# Reshaping a nanobody against a ribbon-helix-helix protein

Our target was a ribbon-helix-helix domain-containing protein from Alphaproteobacteria. The site on it combined a strand, parts of two helices and the loop between those helices.

Here is the target: MGVAELIKRSVTLRGHRTSVALEAAFWAALDEWAVRRGVPVAQLILDADLKRGSQGLASTLRVELLAAARRGELSPHKP

And here is the starting binder, a 125-residue nanobody: QVQLVESGGGSVQAGGSLRLSCAASGKLPSDTMMGWFRQAPGKEREGVAALYVSSGVAYYADSVKGRFTVSLDNAKNTVYLQMNSLKPEDTALYYCAAGEDYYGFIGRVDGYAYWGQGTQVTVSA

Predicted structure:
């Protein structure tokens, strides 16, 4: 399999449209994290946007998702 | 505009199974969530099971976990609810819903803008 394709989703953050591009695996992880935490996906994206400083939003989300996985907050990869 | 058409409701004895279908028409964005809600007489409409269309990741209400399965057929643009081990408490009008807005939690009514007309499920003791 070659380089994973980026998938764009649009979200409005504090009144501004923002487009976020992540690989399918990261979108699935983000969706799962939202379900587990009982919050909207947009809330998780907003939280990352507010803490990222000069770092890119997609990069911040990937780092946050990796940390969540290491804390056991995401399911192991299984069917 | 998204239109939703439910089917598969009916009457069944406790312990039985039913499969609901919801065909969606129109253009569905990749950020769509779709799912099933139900309303019993005298009660508020509640989330049953839903999924994010792009990832297939699913939500289930605690009352149905292990008994119900939500799934998506991307080729047919159709969401299913497989309901096993049905109980009289599952009796309700079941609605298919779709949301384009990540601002609502997937299990709550307020995240959904498009609704079907509902299909009745009746489970007799």
């Amino acid at each position: 399999m070659g380089v994973a394709e980026l998938i764009k989703r649009s979200v409005t953050l504090r009144g501004h449209r923002t487009s976020v591009a992540l690989e399918a695996a990261f979108w699935a992880a983000l969706d799962e994290w939202a379900v587990r935490r009982g919050v909207p996906v947009a809330q998780l994206i907003l939280d990352a946007d507010l803490k990222r400083g000069s770092q890119g939003l997609a990069s911040t989300l990937r780092v946050e998702l990796l940390a969540a996985a290491r804390r056991g907050e995401l399911s192991p990869h299984k069917p | 505009q998204v239109q939703l058409v439910e089917s598969g409701g009916g009457s069944v004895q406790a312990g039985g199974s039913l499969r609901l279908s919801c065909a969606a028409s129109g253009k569905l964005p990749s950020d769509t969530m779709m799912g099933w809600f139900r309303q019993a007489p005298g009660k508020e409409r509640e989330g049953v099971a839903a999924l994010y269309v792009s990832s297939g990741v699913a939500y289930y209400a605690d009352s149905v976990k292990g008994r119900f399965t939500v799934s998506l057929d991307n080729a047919k643009n159709t969401v299913y609810l497989q309901m096993n081990s049905l109980k009289p408490e599952d009796t309700a009008l079941y609605y298919c819903a779709a949301g384009e807005d990540y601002y609502g939690f997937i299990g709550r009514v307020d995240g959904y803008a498009y609704w079907g007309q509902g299909t009745q499920v009746t489970v007799s003791a």

We'll number each chain sequentially, without an antibody scheme. The nanobody's CDR2 loop lay against the target helix carrying Ala28, Asp31 and Val35, while CDR3 covered the target from Gly38 to Ala42. Both reached target Arg9 on the strand.

Every structure, and every gain, loss or tie, was computed rather than measured. A script chose the substitutions, always in the nanobody and always on the running best.

## 1. p.Val57Leu and p.Tyr103Val

We began with p.Val57Leu in CDR2 and p.Tyr103Val in CDR3. Val57 rested against target Ala28, Asp31 and Glu32, while Tyr103 had no consistent partner. Next to the running best, this variant was predicted to bind far worse. No reliable placement emerged. Leucine may have crowded the helix, but we couldn't separate the two substitutions.

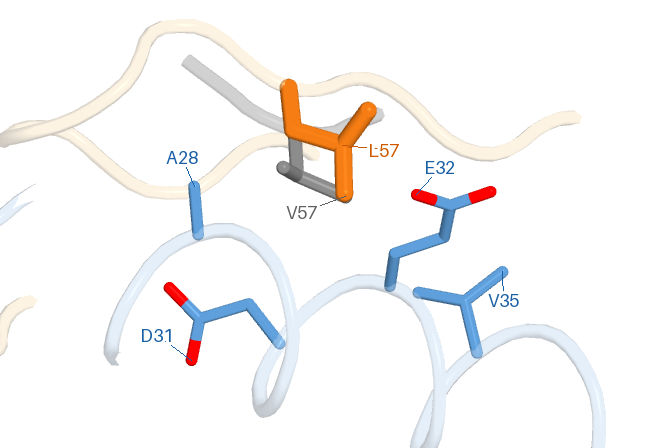
Here p.Val57Leu is overlaid on the earlier pose, with the old side chain gray, the new orange, and target Ala28, Asp31 and Glu32 blue. Dashes in these pictures mark polar contacts in a single prediction; a bond that most other predictions lack is treated as absent in the text.

## 2. p.Phe105Ser

In CDR3, p.Phe105Ser removed a ring that lay on target Gly38 and Val39. So, variant versus running best: predicted binding was about the same, and we kept phenylalanine. Serine hydrogen-bonded to the backbone of target Gly38, perhaps offsetting the lost packing.

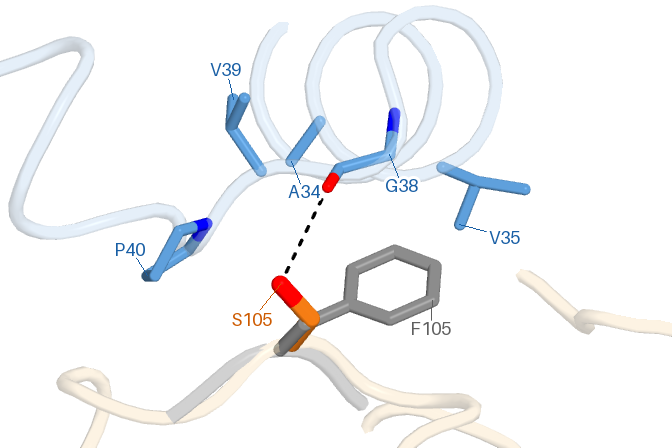
This is p.Phe105Ser beside target Gly38 and Val39.

## 3. p.Ser54Arg

With p.Ser54Arg, CDR2 gave up a serine that hydrogen-bonded to target Arg9. The variant's modelled affinity was far lower than the running best's. Its position was unresolved, but a long, positive side chain plausibly crowded or repelled the target's arginine.

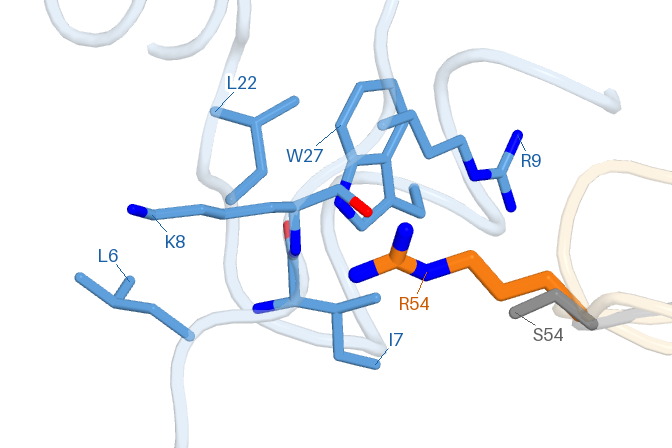
We see p.Ser54Arg on the earlier pose, near target Lys8, Arg9 and Trp27.

## 4. p.Val57His

Next, p.Val57His replaced the valine touching target Ala28, Asp31 and Glu32. As far as predicted binding went, it was strongly detrimental. There were no dependable contacts to inspect, though a bigger, polar ring probably fitted poorly against the helix.

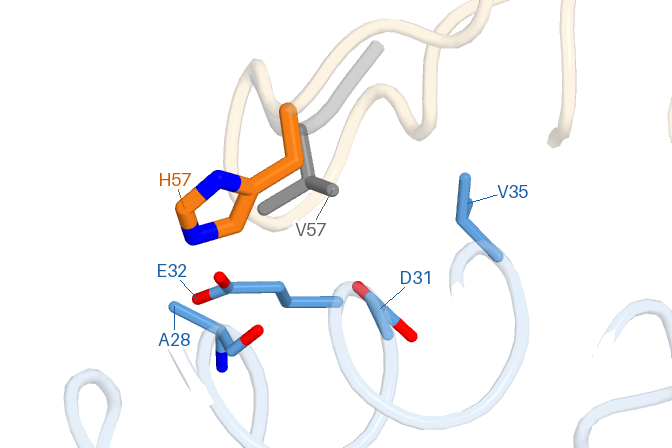
The overlay places p.Val57His by target Ala28, Asp31 and Glu32.

## 5. p.Ser55Thr

The substitution p.Ser55Thr added a methyl group to a CDR2 serine that touched target Ala28 and hydrogen-bonded to target Asp31. For this variant, computed binding deteriorated sharply. The nanobody found no convincing pose, suggesting little room for branching here.

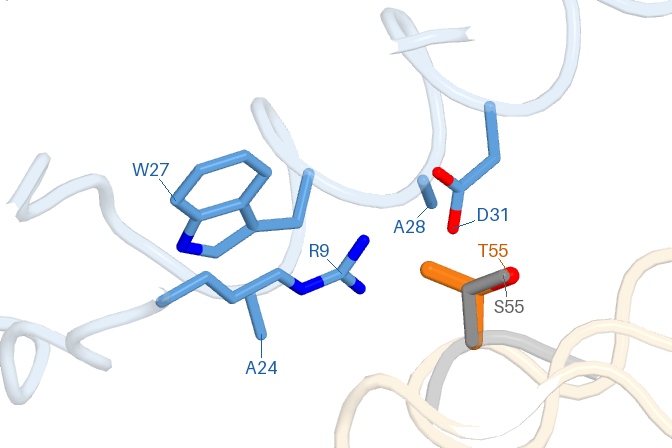
Here p.Ser55Thr is superimposed near target Trp27, Ala28 and Asp31.

## 6. p.Ser55Asp and p.Ile106Tyr

Then p.Ser55Asp changed that same serine, while p.Ile106Tyr replaced a CDR3 residue that grazed target Val35. It seemed from the prediction that this variant bound much less strongly than the running best. Its placement was uncertain. An acid facing target Asp31 could have been repelled, though the bulky tyrosine might also have contributed.

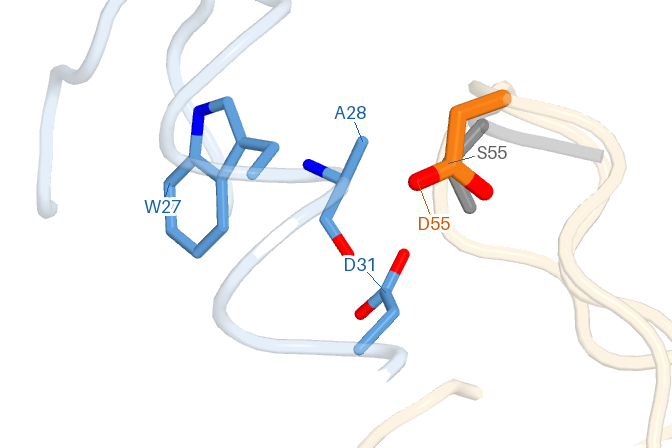
This overlay shows p.Ser55Asp with target Trp27, Ala28 and Asp31.

## 7. p.Val57Asp and p.Phe105Asn

Together, p.Val57Asp and p.Phe105Asn altered the valine on the target helix and the ring on target Gly38 and Val39. Next to the running best, the pair was expected to bind far worse. No trustworthy complex formed. Since position 105 had tolerated serine, I suspected the new charge beside target Asp31 and Glu32, but neither substitution was tested alone.

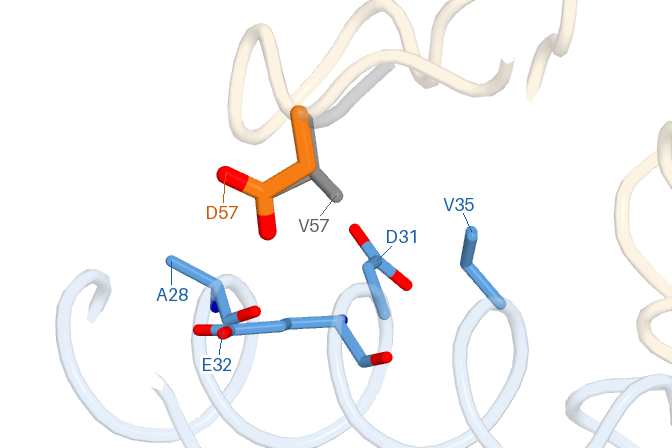
On the earlier pose, p.Val57Asp sits by target Asp31 and Glu32.

## 8. p.Tyr52Leu and p.Tyr102Trp

Now came p.Tyr52Leu in CDR2 and p.Tyr102Trp in CDR3. Tyr52 leaned on target Asp31 and Val41; Tyr102 hydrogen-bonded to target Arg9 and contacted target Val41 and Ala42. So, variant versus running best: predicted binding was much weaker. The pose was undetermined. Resizing two neighbours of target Val41 may have spoiled the fit, through either change or both.

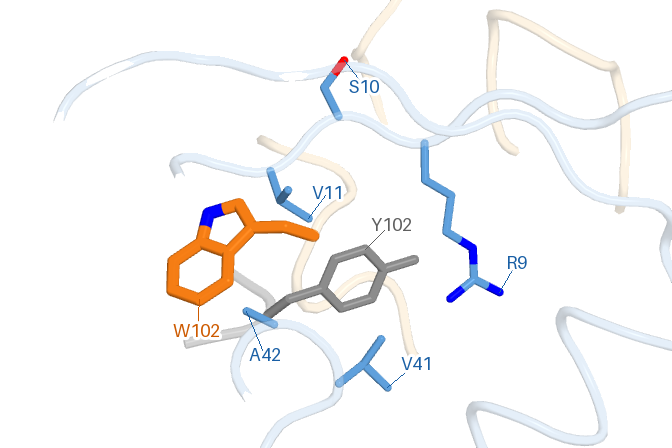
This is p.Tyr102Trp with target Arg9, Val41 and Ala42.

## 9. p.Tyr52Asn

By itself, p.Tyr52Asn swapped the ring against target Asp31 and Val41 for a short amide. The variant's computed affinity fell far below the running best's. It lacked a credible pose, possibly because asparagine could not supply the ring's broad packing surface.

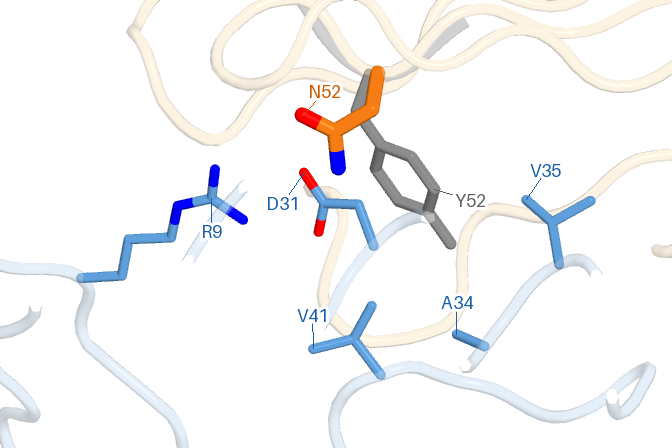
We see p.Tyr52Asn overlaid near target Asp31 and Val41.

## 10. p.Tyr52Phe

With p.Tyr52Phe, the ring against target Asp31 and Val41 lost its hydroxyl. As far as modelled binding went, this was beneficial, and the design became the running best. Phe52 kept both partners, and binder Phe105 gained contact with target Val35. The largely nonpolar patch apparently suited a ring with no hydroxyl to bury.

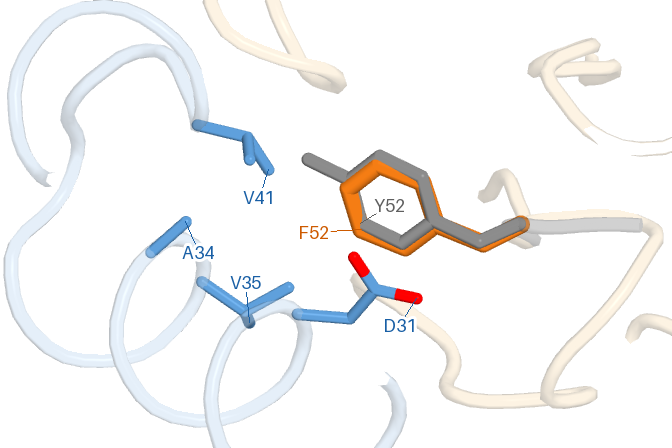
Here is p.Tyr52Phe beside target Asp31, Val35 and Val41.

## 11. p.Tyr103Asp

The next substitution was p.Tyr103Asp. In the new running best, Tyr103 touched target Thr12 and Ala42 and made hydrogen bonds to that threonine, including its backbone. For this variant, predicted binding deteriorated greatly. No clear arrangement emerged; perhaps a charged acceptor could not replace a neutral group able to donate hydrogen bonds.

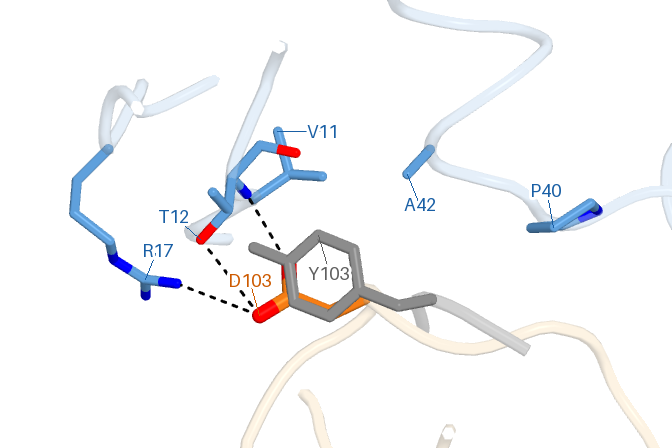
This view shows p.Tyr103Asp with target Thr12, Arg17 and Ala42.

## 12. p.Tyr103Phe

Then p.Tyr103Phe removed the hydroxyl from that tyrosine beside target Thr12 and Ala42. It seemed, computationally, that the variant bound much less strongly than the running best. It could not be placed reliably. I inferred that hydrogen bonding mattered here and a ring alone was insufficient.

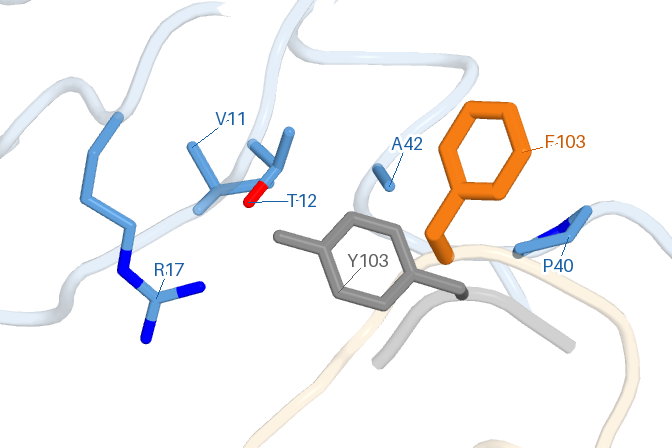
Here p.Tyr103Phe appears near target Thr12 and Ala42.

## 13. p.Phe52Trp

Back in CDR2, p.Phe52Trp enlarged the ring touching target Asp31 and Val41. Next to the running best, this variant was predicted to bind far worse. Its geometry stayed unsettled, and the double ring probably exceeded the available space.

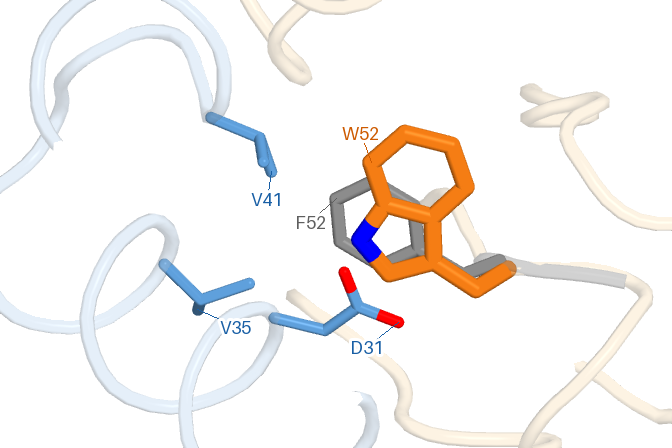
The overlay shows p.Phe52Trp by target Asp31, Val35 and Val41.

## 14. p.Tyr103Asn and p.Ile106Val

In CDR3, p.Tyr103Asn replaced the tyrosine on target Thr12 and Ala42, and p.Ile106Val shortened the residue brushing target Val35. So, variant versus running best: the variant was predicted to bind tighter, and we carried both substitutions forward.

Asn103 kept both partners and a hydrogen bond to the target's Thr12 backbone. Val106 still only brushed target Val35, while binder Tyr102 gained contact with target Val11. A compact, neutral amide may have let the loop settle against the strand, although neither substitution could claim the gain alone.

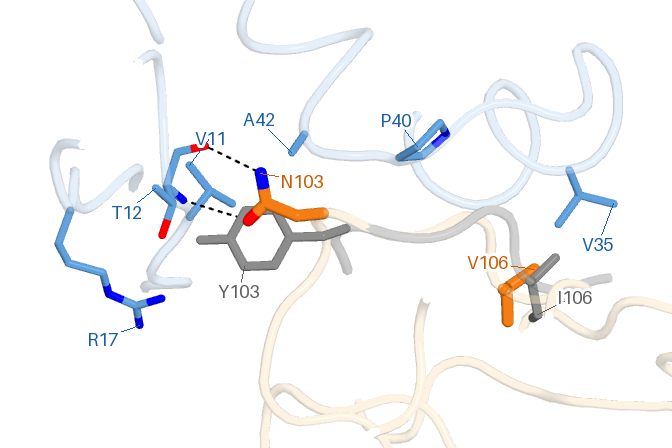
We see p.Tyr103Asn and p.Ile106Val with target Val11, Thr12, Val35 and Ala42.

## 15. p.Asp31Asn and p.Arg108Ser

Here p.Asp31Asn changed the nanobody's own Asp31, a CDR1 residue skimming target Arg9 and Ser10, and p.Arg108Ser changed a CDR3 residue with no stable contact. Modelled affinity was about that of the running best, so neither was kept. Asn31 remained marginal and Ser108 unengaged, which probably explained the tie.

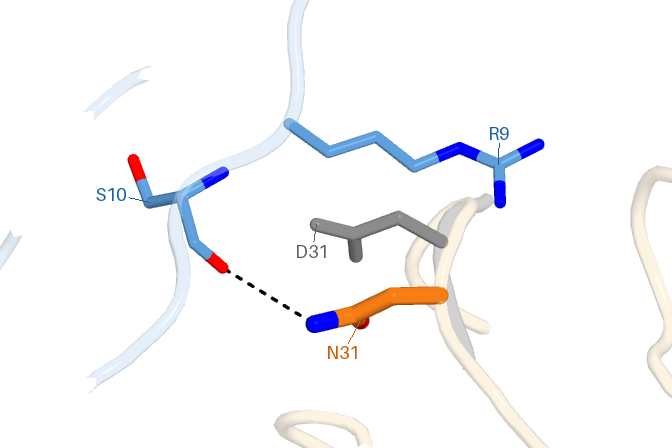
This is binder p.Asp31Asn near target Arg9 and Ser10.

## 16. p.Asp31Asn

We then saw p.Asp31Asn alone, at the same light contact with target Arg9 and Ser10. As far as computed binding went, it was roughly neutral, and the running best stood. Asn31 touched both just as lightly. A salt bridge between binder Asp101 and target Arg17 disappeared, and the contacts didn't explain why that cost so little.

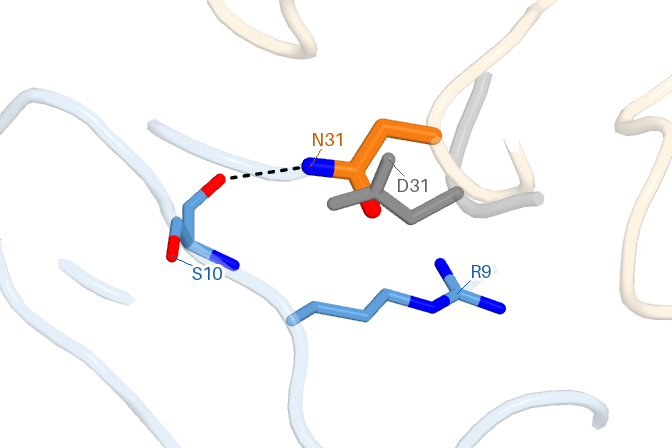
Here binder p.Asp31Asn appears alone beside target Arg9 and Ser10.

## 17. p.Ser55Thr

On the updated background, p.Ser55Thr again replaced the serine contacting target Ala28 and Asp31. For this variant, expected binding deteriorated steeply. This time we had a pose: Thr55 kept the hydrogen bond and pressed on target Trp27, Ala28 and Asp31, but binder Asn103 lost target Ala42. The extra methyl may have shifted the nanobody at CDR3's expense.

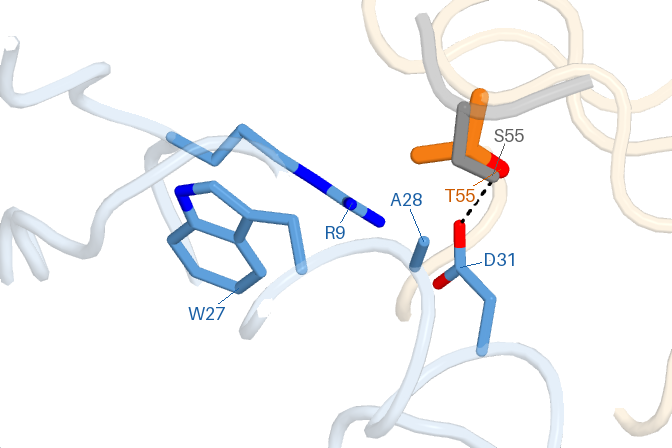
This view shows p.Ser55Thr against target Trp27, Ala28 and Asp31.

## 18. p.Phe52Tyr and p.Asn103Phe

With p.Phe52Tyr, the ring on target Asp31 and Val41 regained its hydroxyl, while p.Asn103Phe replaced the residue hydrogen-bonded to target Thr12. It seemed from the modelling that this variant bound much less strongly than the running best. No firm pose resulted. Both incoming residues had been disfavoured earlier, so both plausibly contributed.

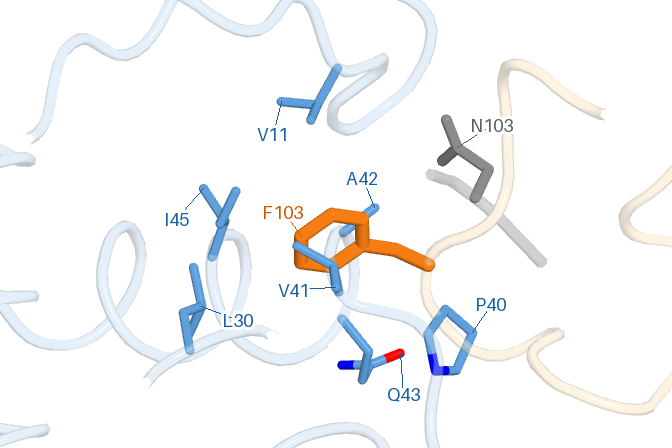
On the earlier pose, p.Asn103Phe lies near target Val11, Pro40 and Ala42.

## What the predictions favoured

The overall best was design 14, carrying p.Tyr52Phe, p.Tyr103Asn and p.Ile106Val. It was predicted to bind better than the start, with moderate confidence in its interface.

Here is its sequence: QVQLVESGGGSVQAGGSLRLSCAASGKLPSDTMMGWFRQAPGKEREGVAALFVSSGVAYYADSVKGRFTVSLDNAKNTVYLQMNSLKPEDTALYYCAAGEDYNGFVGRVDGYAYWGQGTQVTVSA

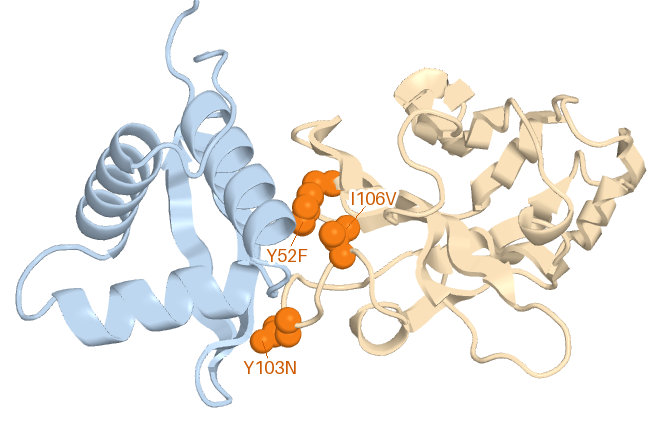
The whole complex shows the target in pale blue, the nanobody in pale orange and its substituted side chains as orange spheres.

So what did this target want? Along its helix, the predictions favoured a closely fitted CDR2: phenylalanine at 52, small hydrogen-bonding serines at 54 and 55, and compact valine at 57. Binder Tyr59, never varied, covered target Val35.

In CDR3, they favoured a neutral hydrogen-bonding side chain at 103, facing target Thr12, with the best result from asparagine paired with Val106. Binder Tyr102 spanned target Arg9, Val11 and Val41 and made a backbone hydrogen bond with target Ala42, while binder Asp101 paired, perhaps dispensably, with target Arg17. Binder position 105 accepted phenylalanine or serine, and 31 and 108 tolerated the changes tried.

The predictions argued against extra bulk at binder positions 54, 55 and 57, tryptophan or asparagine at 52, and aspartate or phenylalanine at 103. More tentatively, they also discouraged placing like charges opposite target Arg9, Asp31 and Glu32.